Editing a nanobody against a Chryseobacterium DUF7674 protein

The target was a DUF7674 domain-containing protein from Chryseobacterium.

Target sequence: MTRTYIINQIDAVFDLLVSDSSYLKKKWSKYYNTEYKDNCERLLYFDMMAISAFIIKLFQKKKSKALQSFFDKVEIILNDADSEVKNLILAGLIEGIQQICPYKKIDMRYEFDTWLSPLTKKHWDKLTGFYKFD

Starting nanobody, numbered sequentially along its chain: EVQLLESGGGEVQPGGSLRLSCAASGFTDGVFFQSWYRQAPGKQREWVSHIRGDEGTRYAESVKGRFTISRDNAKNTLYLQMSSLRAEDTAVYYCARFHLNRGKPGAVWGQGTLVTVKP

Here is the predicted structure of the unmutated complex.
Amino acid sequence: MTRTYIINQIDAVFDLLVSDSSYLKKKWSKYYNTEYKDNCERLLYFDMMAISAFIIKLFQKKKSKALQSFFDKVEIILNDADSEVKNLILAGLIEGIQQICPYKKIDMRYEFDTWLSPLTKKHWDKLTGFYKFD
Amino acid sequence: EVQLLESGGGEVQPGGSLRLSCAASGFTDGVFFQSWYRQAPGKQREWVSHIRGDEGTRYAESVKGRFTISRDNAKNTLYLQMSSLRAEDTAVYYCARFHLNRGKPGAVWGQGTLVTVKP
């Protein structure tokens, strides 16, 4: 399978993740056009980190319905995706959100629970275990 | 301003080893993803490995078991230990770091260091 074919399938994942939020679509489009304006190769894990930053912003703005819709899509992807897409979601998106949490004084153990469906919650909690809390 | 400078590239025989370094300057606190990429002649730049701010590492399938990413925070330096090198590993190797600048995510790149594995 060529790298171009894999990228096209992964772009469908990004499109799905941002599909129900005008905020996410706008921020994603601006990020994409800025980072790839010169026909640069894709930086998939950084792309997911950018989505993570946008999710933190939605959290700070208390946009609960947008967050619920987003994490519903994460749950669908984790249930259906192959291992490469799963790794991108877990190591890019989820770890990306969690890495930002300390800098924004957000307690990752509890403050996202409302929006996390069962499979996402299971992975979220496992990844939280790599952090030390007082 | 953050700057990244790679070094340690060179010519090596198949099966040999090299250690690449990426020295950072102008770093602020709050280290996020740091990564290695490579670009072979005539090909797109491809991801090789990354390390999270605290410890987690990931590798492209083509380099698993042969390459090890690490970081020395005291020296502000990212490393890539390469072993069991093959001709297809010949490429310019770049380090990159994710940033958030006033809420605008993006990447900072180094200039690259050439690794040549002789046929």
């Amino acid at each position: 399978m060529t790298r171009t074919y894999i990228i096209n399938q992964i772009d469908a994942v990004f499109d799905l993740l941002v599909s129900d939020s005008s905020y996410l679509k706008k921020k994603w489009s601006k990020y994409y056009n800025t980072e790839y304006k010169d026909n640069c190769e894709r930086l998939l894990y950084f792309d997911m980190m950018a989505i993570s930053a946008f999710i933190i912003k939605l959290f700070q703005k208390k946009k609960s319905k947008a967050l619920q819709s987003f994490f519903d899509k994460v749950e669908i992807i984790l249930n259906d995706a192959d291992s490469e897409v799963k790794n991108l979601i877990l190591a890019g998106l989820i770890e990306g959100i969690q890495q930002i949490c300390p800098y924004k004084k957000i307690d990752m153990r509890y403050e996202f629970d409302t929006w996390l469906s069962p499979l996402t919650k299971k992975h979220w909690d496992k990844l939280t275990g790599f952090y030390k809390f007082d | 301003e953050v700057q990244l400078l790679e070094s340690g590239g060179g010519e090596v025989q198949p099966g040999g080893s090299l250690r690449l370094s990426c020295a950072a300057s102008g770093f602020t606190d709050g280290v996020f993803f740091q990564s290695w990429y490579r670009q072979a002649p005539g090909k797109q730049r491809e991801w090789v490995s990354h390390i999270r701010g605290d410890e987690g590492t990931r590798y492209a399938e083509s380099v698993k078991g042969r390459f090890t990413i690490s970081r020395d925070n005291a020296k502000n330096t990212l490393y890539l230990q390469m072993s069991s090198l093959r001709a297809e590993d010949t490429a310019v190797y770049y380090c990159a770091r994710f940033h958030l600048n006033r809420g605008k995510p993006g990447a900072v790149w180094g200039q690259g260091t050439l690794v040549t594995v002789k046929p």

Structures and outcomes alike were computed, so every statement about binding is a prediction rather than a measurement.

The first candidate put isoleucine in place of Phe33 in CDR1 and leucine in place of Phe98 in CDR3. Predicted binding was weaker than for the starting nanobody, which served as the reference. Both rings had rested against the target's Phe46 and Met49, and the edited binder could not be placed reliably. Smaller side chains may have covered this hydrophobic patch less well.

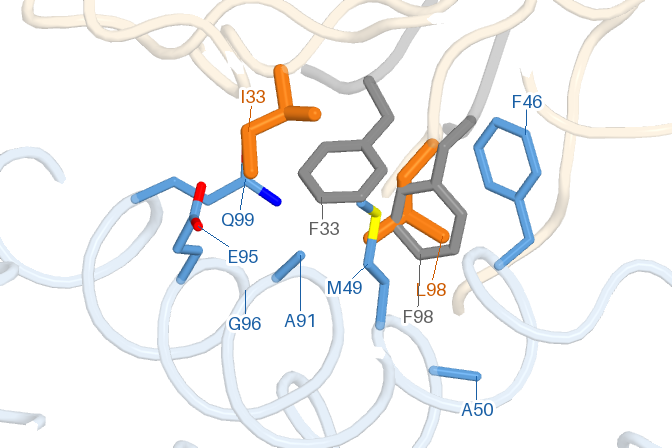
Isoleucine in place of Phe33 and leucine in place of Phe98, with old side chains gray, new ones orange and target residues, including Phe46 and Met49, blue. Dashes in these pictures mark polar contacts in a single prediction; the text goes by what most predictions agree on, which may be fewer bonds.

Serine in place of Gly56 in CDR2, again with leucine in place of Phe98, also weakened predicted binding. Gly56 had made no consistent contact, and the model settled on no dependable arrangement. Suspicion fell on the shared leucine, though it was not tested alone.

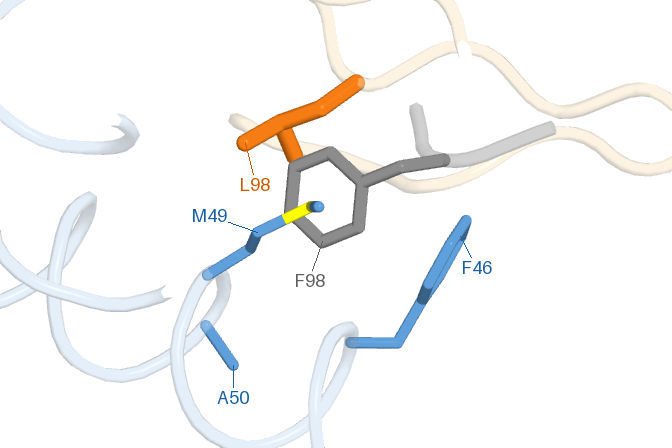
Leucine in place of Phe98, with target Phe46, Met49 and Ala50.

With isoleucine in place of Phe98 as the only edit, predicted binding was much weaker. The new complex was too uncertain to read, but the original ring had lain against target Phe46, Met49 and Ala50. Isoleucine is also hydrophobic, so this helical surface probably needed the breadth and flatness of a ring.

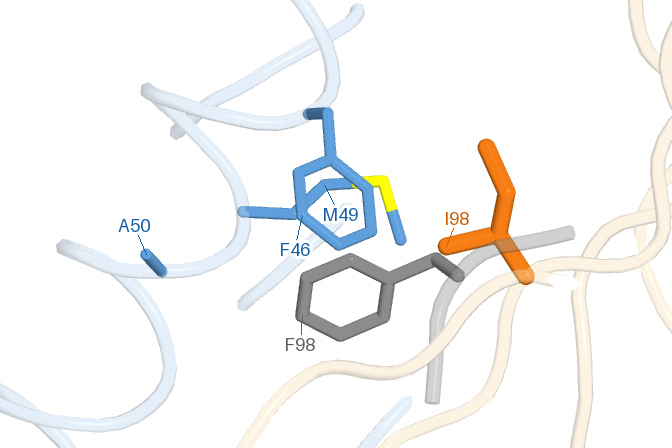
Isoleucine in place of Phe98, with target Phe46, Met49 and Ala50.

Leucine in place of Phe32 in CDR1 gave weaker predicted binding. Phe32 had nestled among the target's Met49, Gln99, Ile100 and Tyr103. Leucine may have been too small to span them, although no trustworthy placement emerged to confirm this.

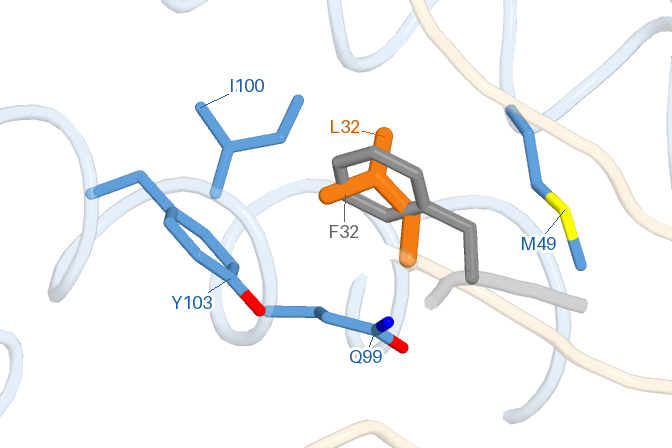
Leucine in place of Phe32, with target Met49, Gln99, Ile100 and Tyr103.

The next candidate carried aspartate in place of both Arg102 and Gly103 in CDR3. Predicted binding was much stronger, and it became the reference. Neither old residue had held a steady contact, whereas Asp102 formed a salt bridge with target Lys104 and Asp103 grazed target Lys27. An acidic loop plausibly suited these lysines better than one bearing arginine, though neither edit could be credited alone. Elsewhere, the binder's Arg58 lost its salt bridge to target Glu95, and the binder's Asp54 came close to that same negative charge.

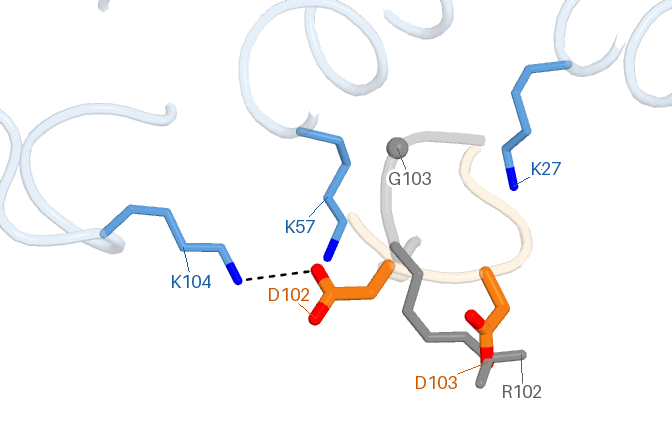
Aspartate in place of Arg102 and Gly103, with target Lys27, Lys57 and Lys104 and the old binder laid onto the new pose.

Tryptophan in place of Phe32 made predicted binding much weaker than for the new reference. The larger ring kept none of the phenylalanine's contacts, the binder shifted, and its Phe33 came away from target Tyr45 and Phe46. The site apparently could not accommodate the extra bulk.

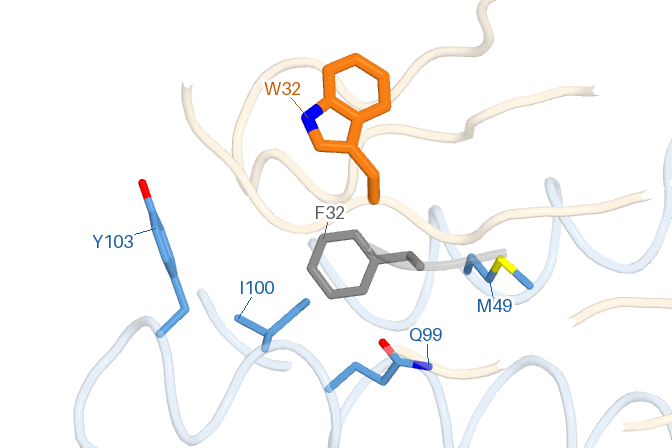
Tryptophan in place of Phe32, with target Met49, Gln99, Ile100 and Tyr103.

Histidine in place of Val31 in CDR1 likewise left predicted binding much weaker. Valine had only brushed target Gln99, and histidine only brushed target Tyr103. These contacts did not explain so large a loss.

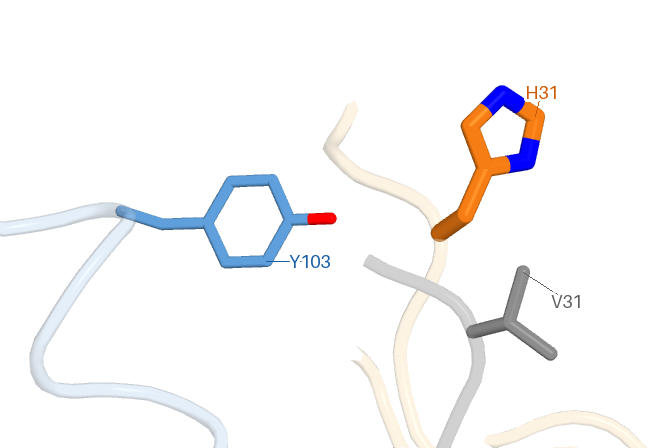
Histidine in place of Val31, with target Tyr103.

Leucine in place of Phe32 was tried again, now on the reference carrying both aspartates, and predicted binding was weaker. Leu32 made a backbone hydrogen bond to target Gln99 but lost the ring's side-chain packing. With both a smaller and a larger replacement disfavored, phenylalanine seemed to match the site's shape.

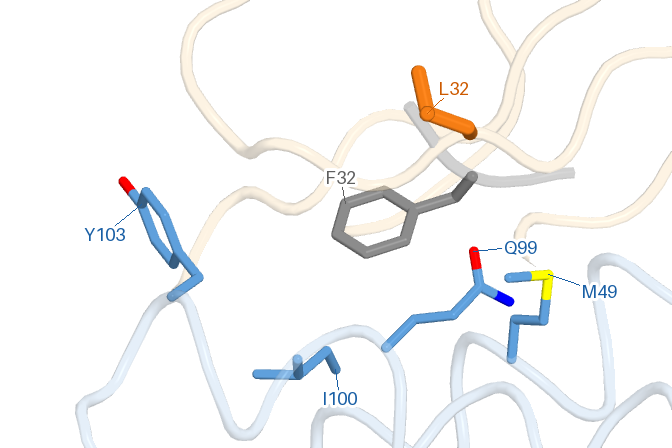
Leucine in place of Phe32, with target Met49, Gln99, Ile100 and Tyr103.

Proline in place of Gly30 in CDR1 strengthened predicted binding and was carried forward. Glycine had scarcely reached target Tyr103, while proline sat against it, although the binder's Phe33 lost contact with target Met49. Proline offers a nonpolar surface to an aromatic ring and restricts the backbone, and either property could have helped.

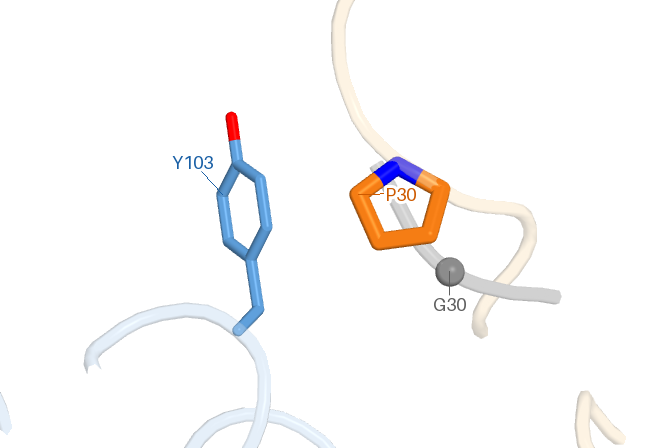
Proline in place of Gly30, with target Tyr103.

A candidate with alanine in place of Asp29 and glycine in place of Ser35, both in CDR1, was predicted to bind more weakly. Ala29 still leaned on target Tyr103, as aspartate had, but Gly35 gave up serine's contact with target Phe46. That loss was a plausible cause, though the edits were not separated.

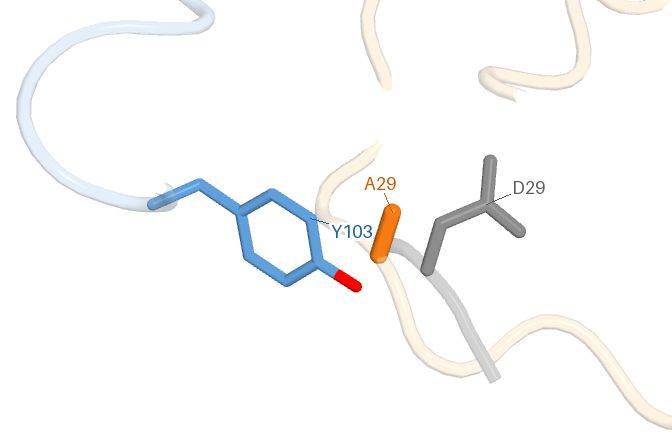
Alanine in place of Asp29, with target Tyr103.

Valine in place of Leu100 and proline in place of Gly106, both in CDR3, produced much weaker predicted binding. Leu100 had fitted against target Ala53, Ile100 and Tyr103, while Gly106 had lightly touched target Tyr31. Valine's shorter reach or proline's constraint on the loop could have been responsible, but the candidate's position on the target remained unresolved.

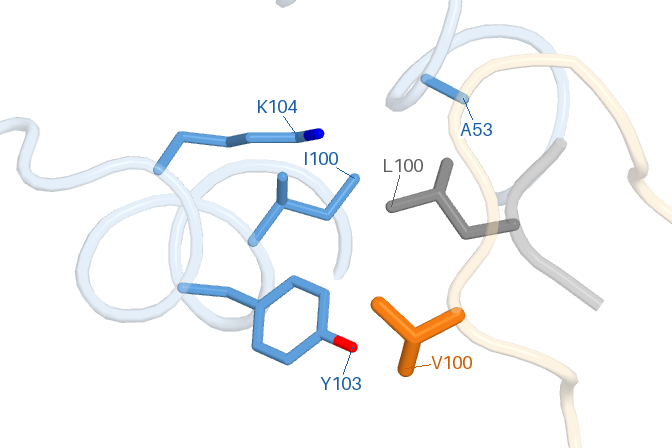
Valine in place of Leu100, with target Ala53, Ile100, Tyr103 and Lys104.

With serine in place of Asp54 in CDR2, predicted binding was stronger, and this candidate became the reference. Aspartate had held a negative charge near target Glu95. Serine instead hydrogen-bonded to that glutamate through both side chain and backbone, and met target Phe130. The binder's Arg52 also gained hydrogen bonds to the backbone of target Ala91 and Gly92. Trading repulsion for hydrogen bonds apparently outweighed losses in CDR3, including Asp102's salt bridge to target Lys104.

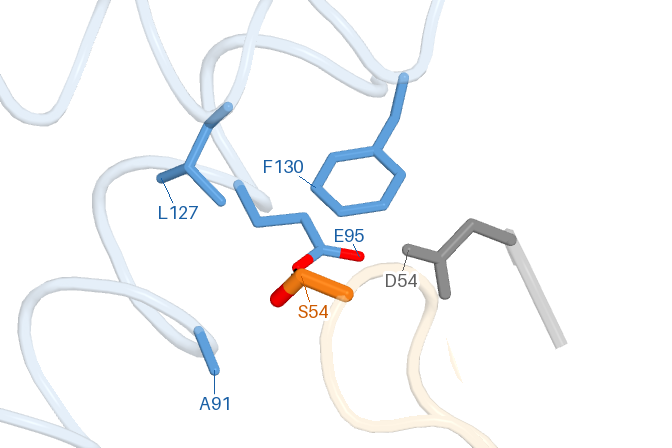
Serine in place of Asp54, with target Ala91, Glu95, Leu127 and Phe130 and the old binder laid onto the new pose.

Tyrosine in place of Pro105 in CDR3 sharply weakened predicted binding. Both residues contacted target Ala53 and Phe54, so the local contacts explained little. Farther off, the binder's Ser35 left target Phe46 and its Arg52 lost hydrogen bonds to target Gly92 and Gln99, suggesting that the overall fit was disturbed.

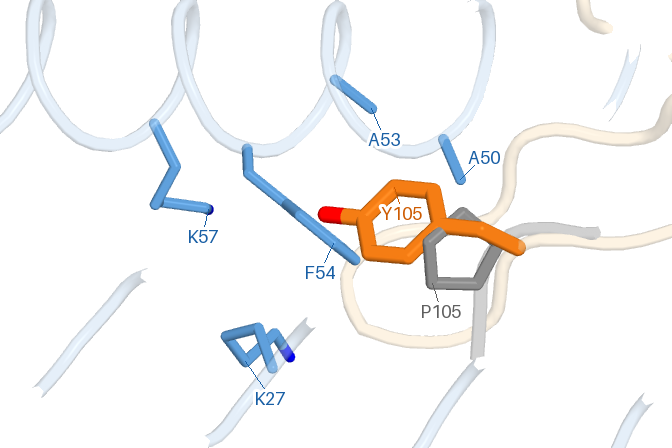
Tyrosine in place of Pro105, with target residues including Ala53 and Phe54.

Pairing leucine in place of Ala96 with glutamate in place of Pro105, both in CDR3, led to weaker predicted binding. Leu96 reached target Leu43 as well as Phe46, and Glu105 formed a salt bridge with target Lys27. However, the binder's Leu100 parted from target Ala53, and its Asp102 lost a salt bridge to target Lys57. As with tyrosine, replacing proline may have altered the loop's shape, though Leu96 could also have contributed.

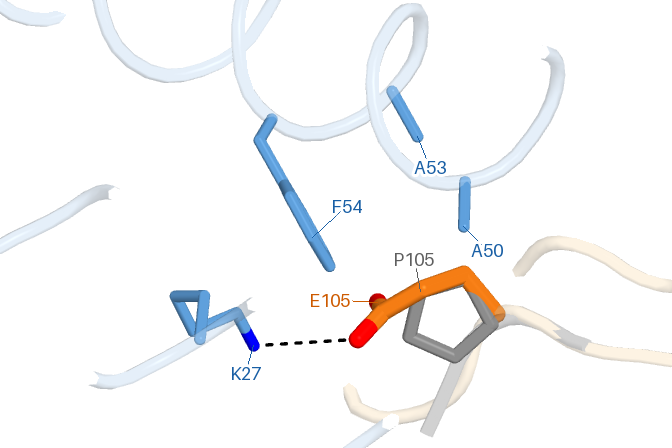
Glutamate in place of Pro105, with target Lys27, Ala50, Ala53 and Phe54.

Asparagine in place of Arg52 in CDR2 weakened predicted binding. Arginine had stretched along target Glu95 and hydrogen-bonded to target Gln99 and the backbone of Ala91 and Gly92. Asparagine bonded only to Glu95, and was probably too short to sustain that network.

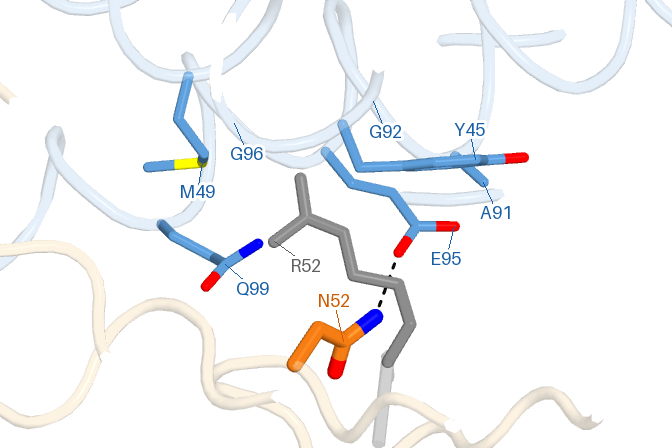
Asparagine in place of Arg52, with target residues including Ala91, Gly92, Glu95 and Gln99.

When glycine stood in place of Phe33, predicted binding was much weaker. The ring had pressed against target Tyr45 and Phe46, whereas glycine hardly reached Phe46. The binder's Phe32 and Ser35 lost contacts too, and new ones elsewhere evidently did not make up for the missing hydrophobic surface.

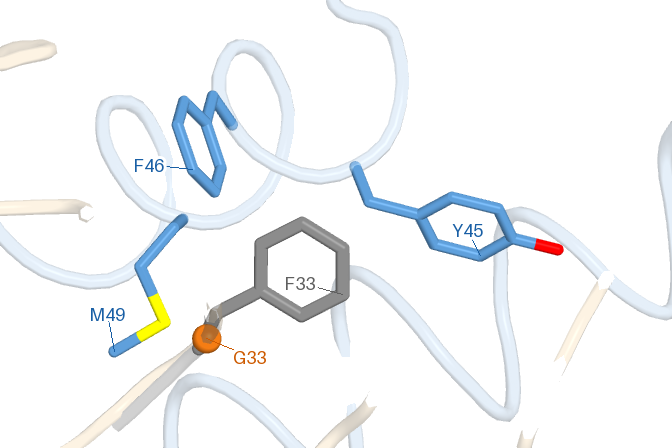
Glycine in place of Phe33, with target Tyr45, Phe46 and Met49.

The best design therefore carried proline in place of Gly30, serine in place of Asp54, and aspartate in place of Arg102 and Gly103. Its predicted binding was much stronger than the starting nanobody's, and its interface was modelled with confidence.

Final sequence: EVQLLESGGGEVQPGGSLRLSCAASGFTDPVFFQSWYRQAPGKQREWVSHIRGSEGTRYAESVKGRFTISRDNAKNTLYLQMSSLRAEDTAVYYCARFHLNDDKPGAVWGQGTLVTVKP

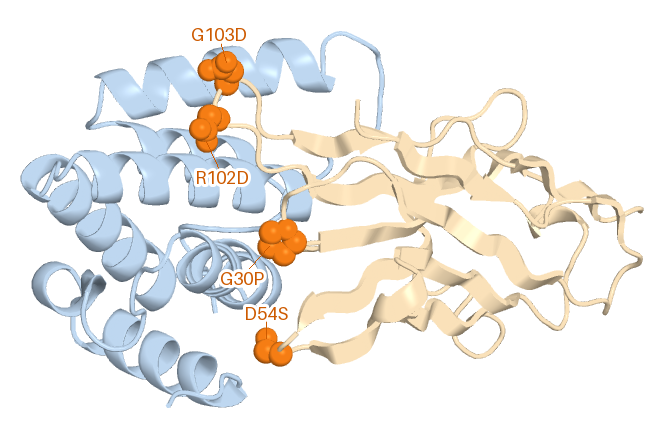
The whole final complex, with the target pale blue, the binder pale orange and side chains that differ from the start as orange spheres.

Overall, the predictions favored a binder with phenylalanines at positions 32, 33 and 98, together covering the target's Tyr45, Phe46, Met49, Ile100 and Tyr103. Around that core, they favored Pro30 against target Tyr103, a long hydrogen-bond donor at 52 and a small neutral one at 54 beside target Glu95, and an acidic CDR3 near the target's lysines, where Asp102 ended up paired with target Lys57. They disfavored shrinking the core rings, enlarging Phe32, placing negative charge at 54, or putting histidine at 31. They also supported keeping Pro105 and, less certainly because the evidence came from paired edits, Ser35 and Leu100.